The target is jacalin-related lectin 19-like from Canna indica, or possibly a single domain of that protein. Its site brings together strands from both ends of the chain and a further strand that runs into an aspartate-bearing loop. The binder is a 92-residue minibinder. Every structure and outcome here is computed, and none rests on a binding measurement.

Target sequence: MATGGTWIDVGPMGGNGGNANDMKVSADRIVKMDFNYDTVVYGFTMTYETHGNQQSKYFGGTKHGRSNKEITLATDEYINSLSGYFSQKYYGHTVIVQLTLTTNKGQKLEIGNPQGSNFTLSMDDNGKILGFFGRTGEVLDAIGARCYITY

Starting binder: MKEMEKKVKKYKDSLSEEQKDEFFSATDWKENKKNLRKILEFVGKNPDEFELRKVLNLANLVIPYIPKSKDYVYLIILFRDGDPIVKSRPRQ

Modelled complex:
Amino acid sequence: MATGGTWIDVGPMGGNGGNANDMKVSADRIVKMDFNYDTVVYGFTMTYETHGNQQSKYFGGTKHGRSNKEITLATDEYINSLSGYFSQKYYGHTVIVQLTLTTNKGQKLEIGNPQGSNFTLSMDDNGKILGFFGRTGEVLDAIGARCYITY
Amino acid sequence: MKEMEKKVKKYKDSLSEEQKDEFFSATDWKENKKNLRKILEFVGKNPDEFELRKVLNLANLVIPYIPKSKDYVYLIILFRDGDPIVKSRPRQ
Repeated sequence: MATGGTWIDVGPMGGNGGNANDMKVSADRIVKMDFNYDTVVYGFTMTYETHGNQQSKYFGGTKHGRSNKEITLATDEYINSLSGYFSQKYYGHTVIVQLTLTTNKGQKLEIGNPQGSNFTLSMDDNGKILGFFGRTGEVLDAIGARCYITY
Repeated sequence: MKEMEKKVKKYKDSLSEEQKDEFFSATDWKENKKNLRKILEFVGKNPDEFELRKVLNLANLVIPYIPKSKDYVYLIILFRDGDPIVKSRPRQ
């Protein structure tokens, strides 16, 4: 029985390069995530709802990746797992090279290739990722998750 | 900050790196439950008074605190690198 909830920030996970940045979003729900990547992850555009309005916002560095991949969520669908890898693969800097998102409905988005150090944030049915922060420069150096936990 | 958060942080800071490796690599709920009981004892609580639940795999601990006269629920989240989070609410 969910009788209330709290917001927590997890991370960031990744390298210490770039600058600390925060999307400054605590969404009501995520509609879509569209990632830009190659051998490293550059960033993503998040489409989300707040107070009945749909908005989009980019988080990351440049959009120089030649690959794009997206995940679209149903109305009752939310991201409850974020895992990935960070590795020293960008001019001597440790940066995000692989990400995997999983939803409560079992939908999964995988981008990039595992290399280096692994991290995993996995919540059961009581947790949702509804925002992001991290470190960005020319690429996505580190990623953090703004989570809503019911308990 | 809450007094319990300070005690949970003190517990974590008292662990060696090897102990942290064992603590944060535990994936079996039976082992995670033992770790949570140790935290509760360290902060001066009786683990047998709690119904214990797992919520996060990165920081694997949720503690429902249920005293006989009052119902409280605690959320305890430990990170290997970073300060713990402790939340509480009345259970109703």

In the starting model, the binder's first strand pairs with the target, Val55 and Asn57 making backbone hydrogen bonds to target Asp124 and Ser122. Binder Leu56 and Leu58 rest on target Leu121, and Leu56 also on Met123. From the third and fourth strands, Ile77 and Ile85 cover target Ile8, while Val73, Leu75, Lys87 and Arg89 gather around target Tyr151. Each trial mutates the incumbent, the best design so far.

Trial 1, I85L+R89I, gives a large predicted loss. Both positions lie on the binder's fourth strand, where Ile85 touches target Ile8 and Arg89 lies against target Thr3 and Tyr151, hydrogen bonding to the former and to the backbone of the latter. An isoleucine side chain cannot donate such bonds, a plausible cause, although the variant has no reliable docked model.

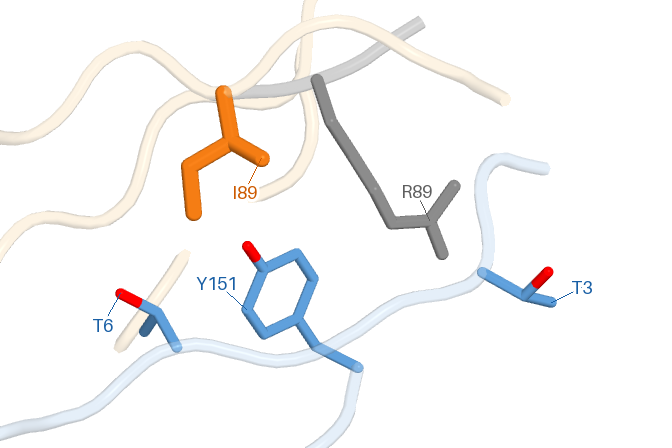
R89I beside target Thr3, Thr6 and Tyr151, with the old side chain gray, the new one orange and target residues blue. Here and below, any dashes link polar atoms that lie close in one sampled model; the text goes by what most predictions agree on, which may be fewer bonds.

With V55I+L75V+S88P in trial 2, predicted affinity falls. Binder Val55 bonds to target Asp124 through its backbone, which isoleucine could also do. Valine, however, has less reach than Leu75 toward target Ile149 and Tyr151, and proline may distort the fourth strand where Ser88 grazes Tyr151. No dependable pose emerges to test these ideas.

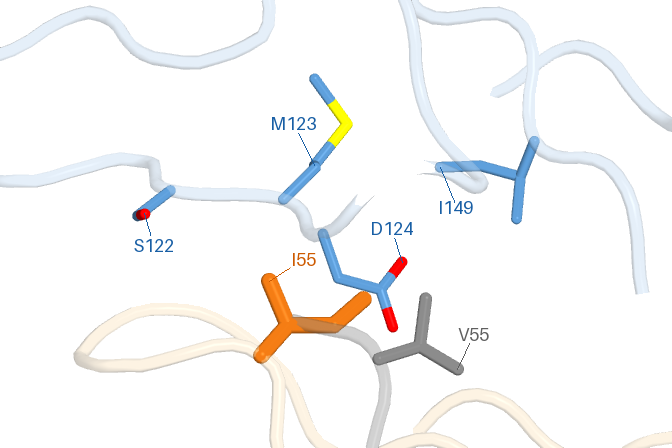
V55I, overlaid on the earlier pose, near target Ser122, Met123, Asp124 and Ile149.

Trial 3 makes K87Q+Q92R, and predicted affinity falls steeply. Binder Lys87 lies on the ring of target Tyr151, a good partner for a long, positively charged side chain, whereas the terminal Gln92 only brushes target Met1 and Thr3. Losing the lysine seems the likelier cause, but the variant's placement is uncertain.

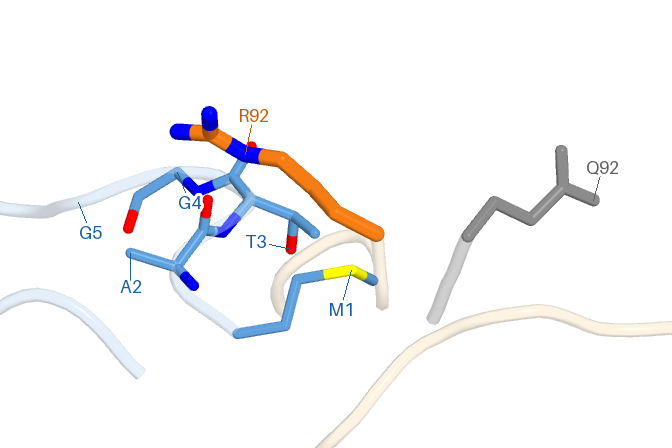
Q92R, set on the earlier pose, by target Met1 through Gly5.

K12Y+K30E, in trial 4, brings a predicted gain. These positions, in the binder's first and third helices, have no lasting contact with the target before or after, and binder Ile85 even loses its contact with target Ile8. The contacts do not explain the gain. Both mutations enter the incumbent.

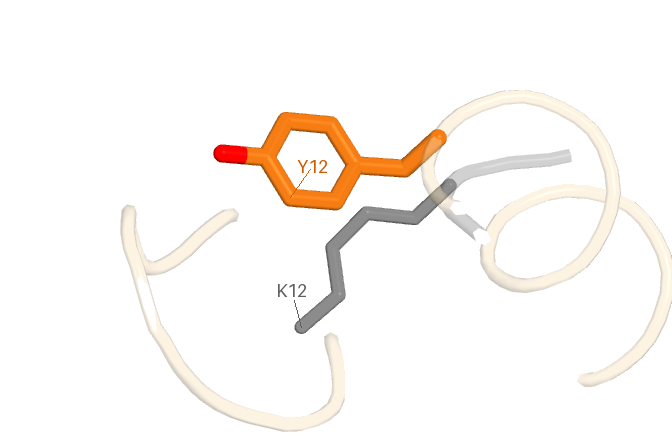
K12Y, with no target residue close enough to draw.

In trial 5, K87L+R89F produces a large predicted loss. In the incumbent's model, Lys87 touches target Thr6, and Arg89 meets target Thr3 and Tyr151 and bonds to the tyrosine's backbone. The variant cannot be placed with confidence, which suggests that hydrophobic bulk is a poor substitute for these flexible, charged side chains.

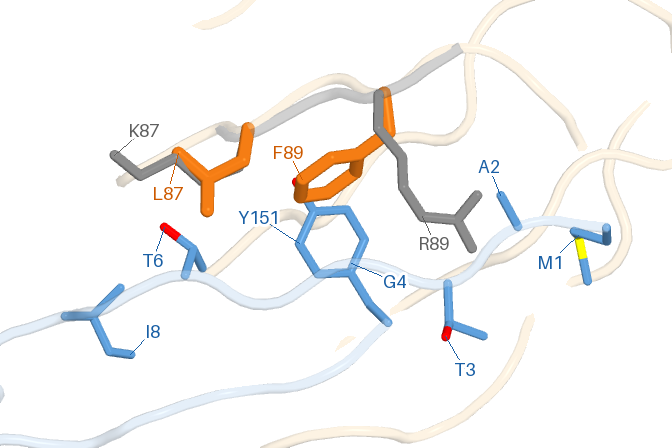
R89F and K87L, overlaid on the earlier pose, near target Thr3, Thr6, Ile8 and Tyr151.

Trial 6 introduces Q19E+N32H+R53K, and predicted affinity rises. Binder positions 19 and 32 are helical and stay clear of the target. In the loop before the first strand, Arg53 hydrogen bonds to target Asn126, but Lys53 holds no steady contact in this model, and binder Ile77 slips off target Ile8. These changes offer no reason for the gain. All three mutations are carried forward.

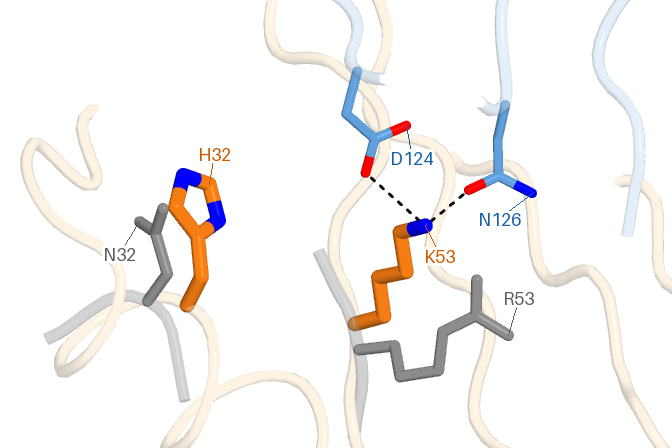
R53K and N32H, with target Asp124 and Asn126.

Predicted affinity falls sharply with L56I+L58V+P64K in trial 7. On the binder's first strand, Ile56 presses on target Ser122 and Met123, which Leu56 only skims in the incumbent's model, and Val58 touches target Val10 as well as Leu121. On the second strand, Lys64 newly reaches target Ile149, while binder Leu75 leaves target Thr6. Added contact need not mean a better fit: the β-branched side chains may sit awkwardly, or the lysine's charge may be unwelcome beside a hydrophobic residue.

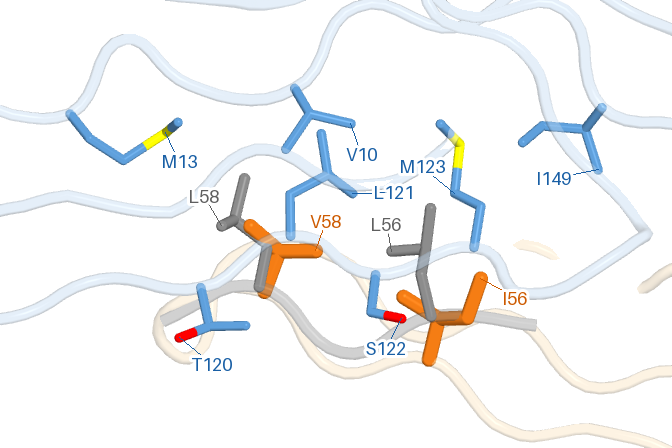
L58V and L56I against target Val10, Met13, Thr120 through Met123, and Ile149.

Trial 8, I77V+R89E, leads to a large predicted loss. Val77 settles on target Ile8, which Ile77 only grazes. Glu89 exchanges the arginine's backbone bonds with target Ala2 and Tyr151 for a hydrogen bond to target Thr6. The binder shifts, parting its Ile66, Leu75 and Lys87 from target Asn126, Ile149 and Tyr151, respectively. A carboxylate cannot donate hydrogen bonds to backbone oxygens, so the charge reversal may have released an anchor.

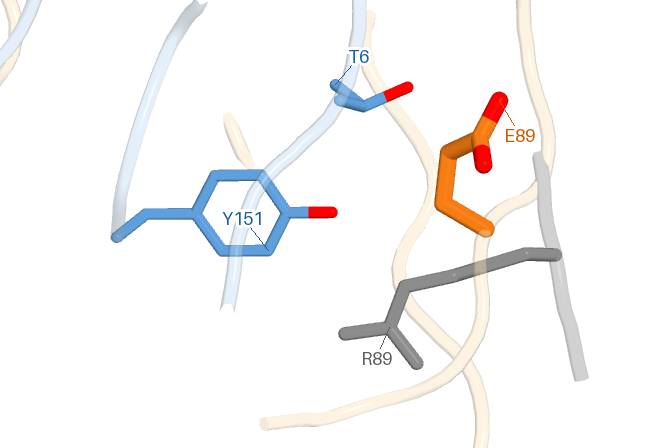
R89E near target Thr6 and Tyr151, with the old binder laid onto the new pose.

A large predicted loss follows L56I+L58G+L61Y in trial 9. Ile56 contacts target Met123, and Gly58 makes a backbone hydrogen bond to target Thr120 but has no side chain to cover Leu121. Tyr61, on the second strand, gives up the leucine's faint touch on target Gly11. Binder Leu75 and Arg89 also lose hold of target Thr6 and Ala2, respectively. The new backbone bond may be poor compensation for the missing leucine at 58.

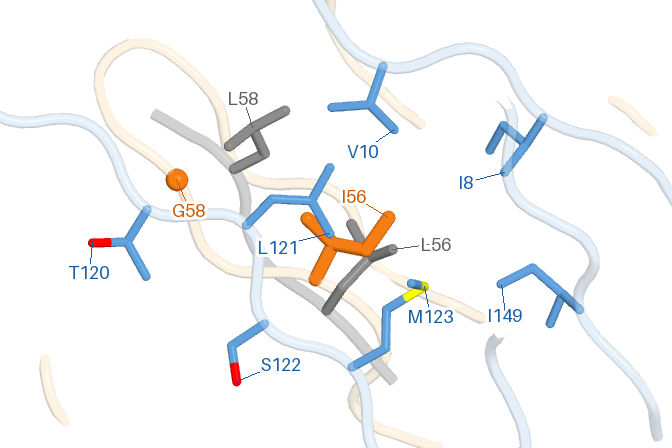
L56I and L58G among target Ile8, Val10, Thr120 through Met123, and Ile149.

Trial 10 applies K87L+R89F to the present incumbent, and predicted affinity falls far. Here Lys87 spans target Thr6 and Tyr151, and Arg89 bonds to the backbones of target Ala2 and Tyr151. As in trial 5, no reliable pose is found, consistent with a need for charge or hydrogen bond donors at one or both positions.

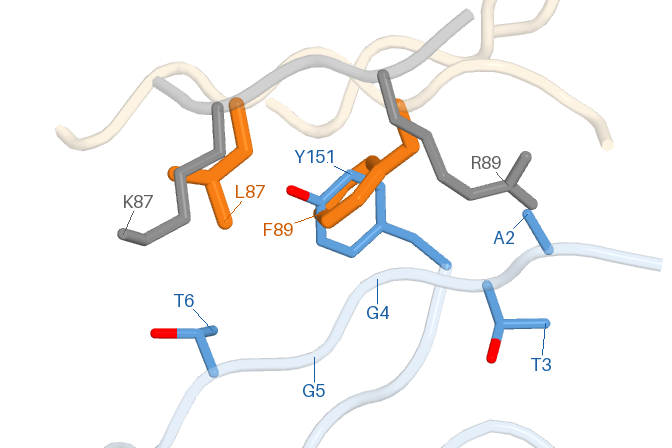
R89F and K87L, placed on the earlier pose, beside target Ala2 through Thr6 and Tyr151.

For L58I+I77N, trial 11, the predicted loss is large. Isoleucine alters the shape of the side chain resting on target Leu121, and asparagine puts a polar amide where Ile77 brushes target Thr6 and Ile8. Either could spoil the hydrophobic fit, and without a trustworthy pose neither can be singled out.

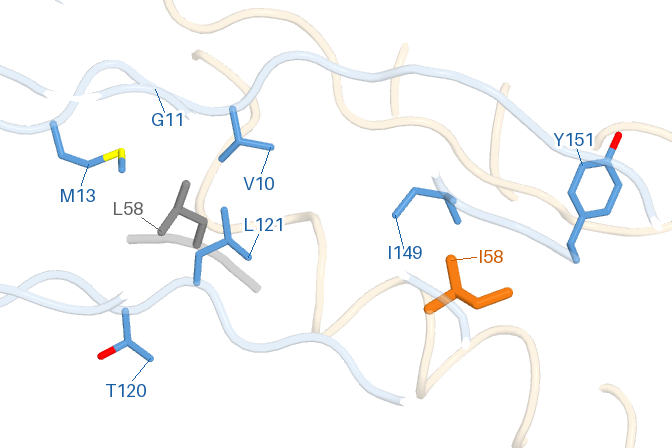
L58I, overlaid on the earlier pose, near target Val10, Met13, Thr120 and Leu121.

Trial 12 combines A59G+V62I+K87T, with a steep fall in predicted affinity. Glycine may loosen the binder loop where Ala59 skims target Thr120, and isoleucine may crowd target Val10, on which Val62 rests. Threonine is probably too short to span target Thr6 and Tyr151 as Lys87 does. All of this is inference, since the variant docks unreliably.

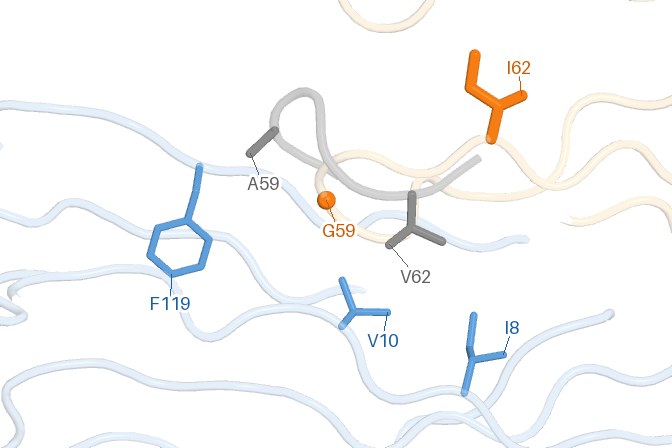
A59G and V62I, set on the earlier pose, with target Ile8, Val10 and Phe119.

E41K+K53R+P64I, in trial 13, yields a large predicted loss. None of the original residues, in the binder's third helix, a loop and the second strand, holds a steady target contact in the incumbent's model. The variant's pose is uncertain, and the contacts leave the result unexplained.

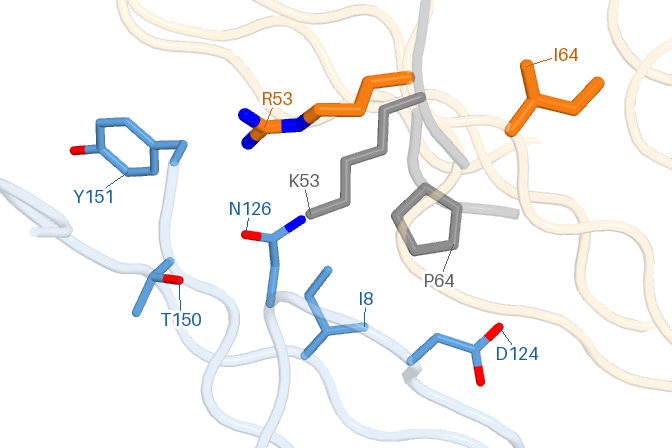
K53R and P64I, with target Ile8, Asp124, Asn126, Thr150 and Tyr151.

Trial 14 pairs K6R+P64A, and predicted affinity rises. Position 6, in the binder's first helix, stays away from the target. Ala64 lightly touches target Ile149, where proline had no lasting contact, and binder Ile77 regains its seat on target Ile8. Alanine may relax the second strand without the bulk of the lysine or isoleucine tried there, though its effect is not isolated. Both mutations join the incumbent.

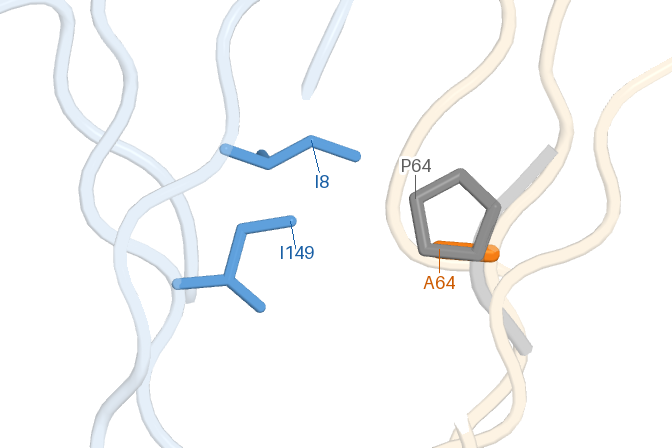
P64A beside target Ile8 and Ile149.

In trial 15, D13N+E49D+Y65F causes a large predicted loss. These modest changes affect the binder's first helix, a loop and the second strand, at residues with no steady hold on the target. No confident placement results, and the interface offers no explanation.

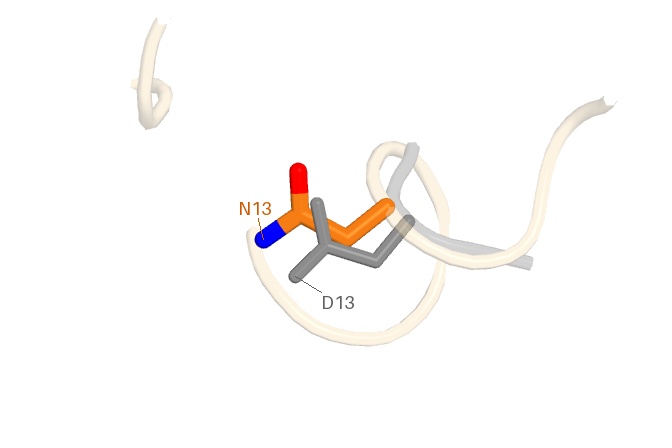
D13N, overlaid on the earlier pose, with no target residue in drawing range.

Predicted affinity falls heavily with E49D+P84A in trial 16. Neither loop position engages the target before or after. Yet binder Ile66 loses target Asn126 and Tyr151, and Leu75 loses target Thr6, while Arg89 picks up target Gly4. The loops may help position the contacting strands.

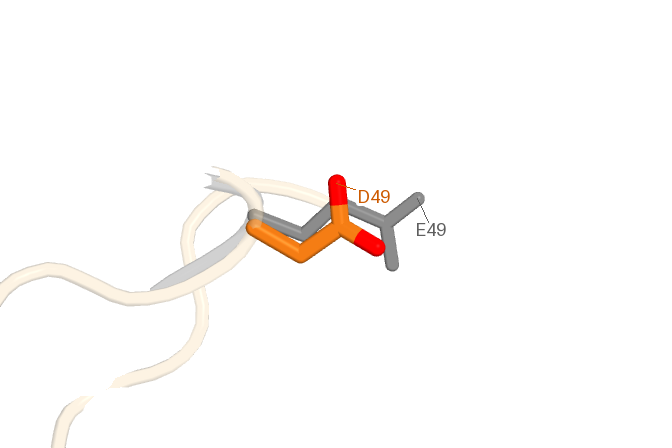
E49D, with the old binder laid onto the new pose and no target residue nearby.

Trial 17, K54E+A59M+R89D, incurs a large predicted loss. Glu54 brings negative charge to a loop position that grazes target Asp124, and Met59 adds bulk near target Thr120. Asp89 lacks the reach and donors with which arginine holds target Thr3 and Tyr151. Repulsion and a lost anchor are both plausible, but the pose is too uncertain to tell.

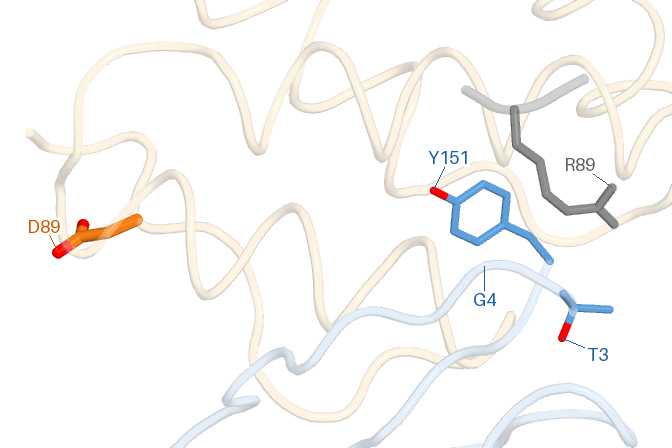
R89D, placed on the earlier pose, near target Thr3, Gly4 and Tyr151.

With D13N+E41K in trial 18, predicted affinity falls markedly. Both helical positions remain out of contact, but binder Ile66 leaves target Asn126, Leu75 leaves target Thr6, and Lys87 trades target Tyr151 for Thr6, as Arg89 adds target Gly4. The binder becomes more positive, though how that would disturb these contacts is unclear.

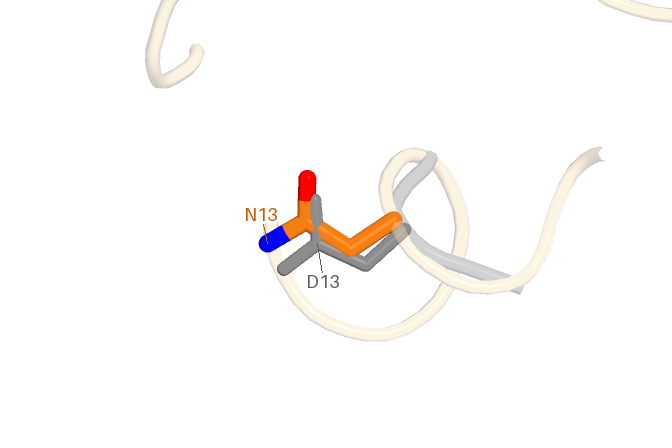
D13N, with the old binder laid onto the new pose and no target residue within drawing distance.

The best design overall is that of trial 14, carrying K6R+K12Y+Q19E+K30E+N32H+R53K+P64A. It shows a large predicted gain over the start, and its interface is modelled with confidence. In the final model, binder Lys53 forms salt bridges with target Asp124 and Asp125 and a hydrogen bond with Asn126. These are absent from the trial 6 model, so they deserve caution.

Final binder: MKEMERKVKKYYDSLSEEEKDEFFSATDWEEHKKNLRKILEFVGKNPDEFELKKVLNLANLVIAYIPKSKDYVYLIILFRDGDPIVKSRPRQ

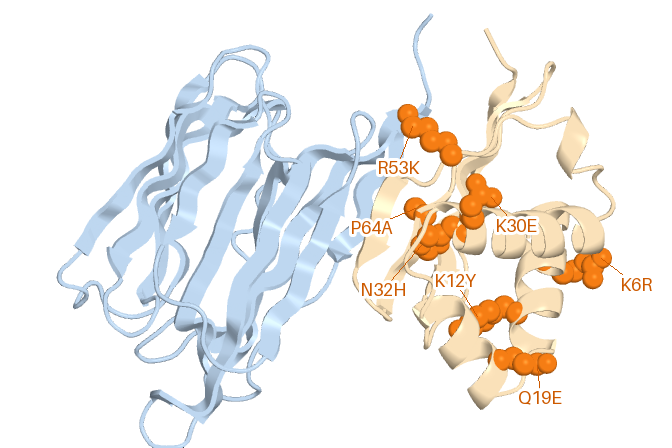
The whole final complex, target pale blue and binder pale orange, with side chains that differ from the start as orange spheres.

The predictions favor a binder that pairs its backbone with target Ser122 and Asp124, through Val55 and Asn57, and covers the neighboring hydrophobic surface. Leucines at binder positions 56 and 58 suit target Val10, Met13, Leu121, Met123 and Ile149. Binder Ile77 and Phe79 cover target Ile8, and Ile66, Val73 and Leu75 surround target Tyr151. Long, positively charged side chains are favored at the margins: Lys87 on that tyrosine, Arg89 bonding to its backbone and, more tentatively, Lys53 by the acidic loop. A small residue appears to suit position 64.

The predictions disfavor hydrophobic or acidic replacements for Arg89, shorter uncharged ones for Lys87, and β-branched ones for Leu56 or Leu58, although each was tried only alongside other mutations. Positions away from the interface also need care, since changes there accompany both predicted gains and large predicted losses.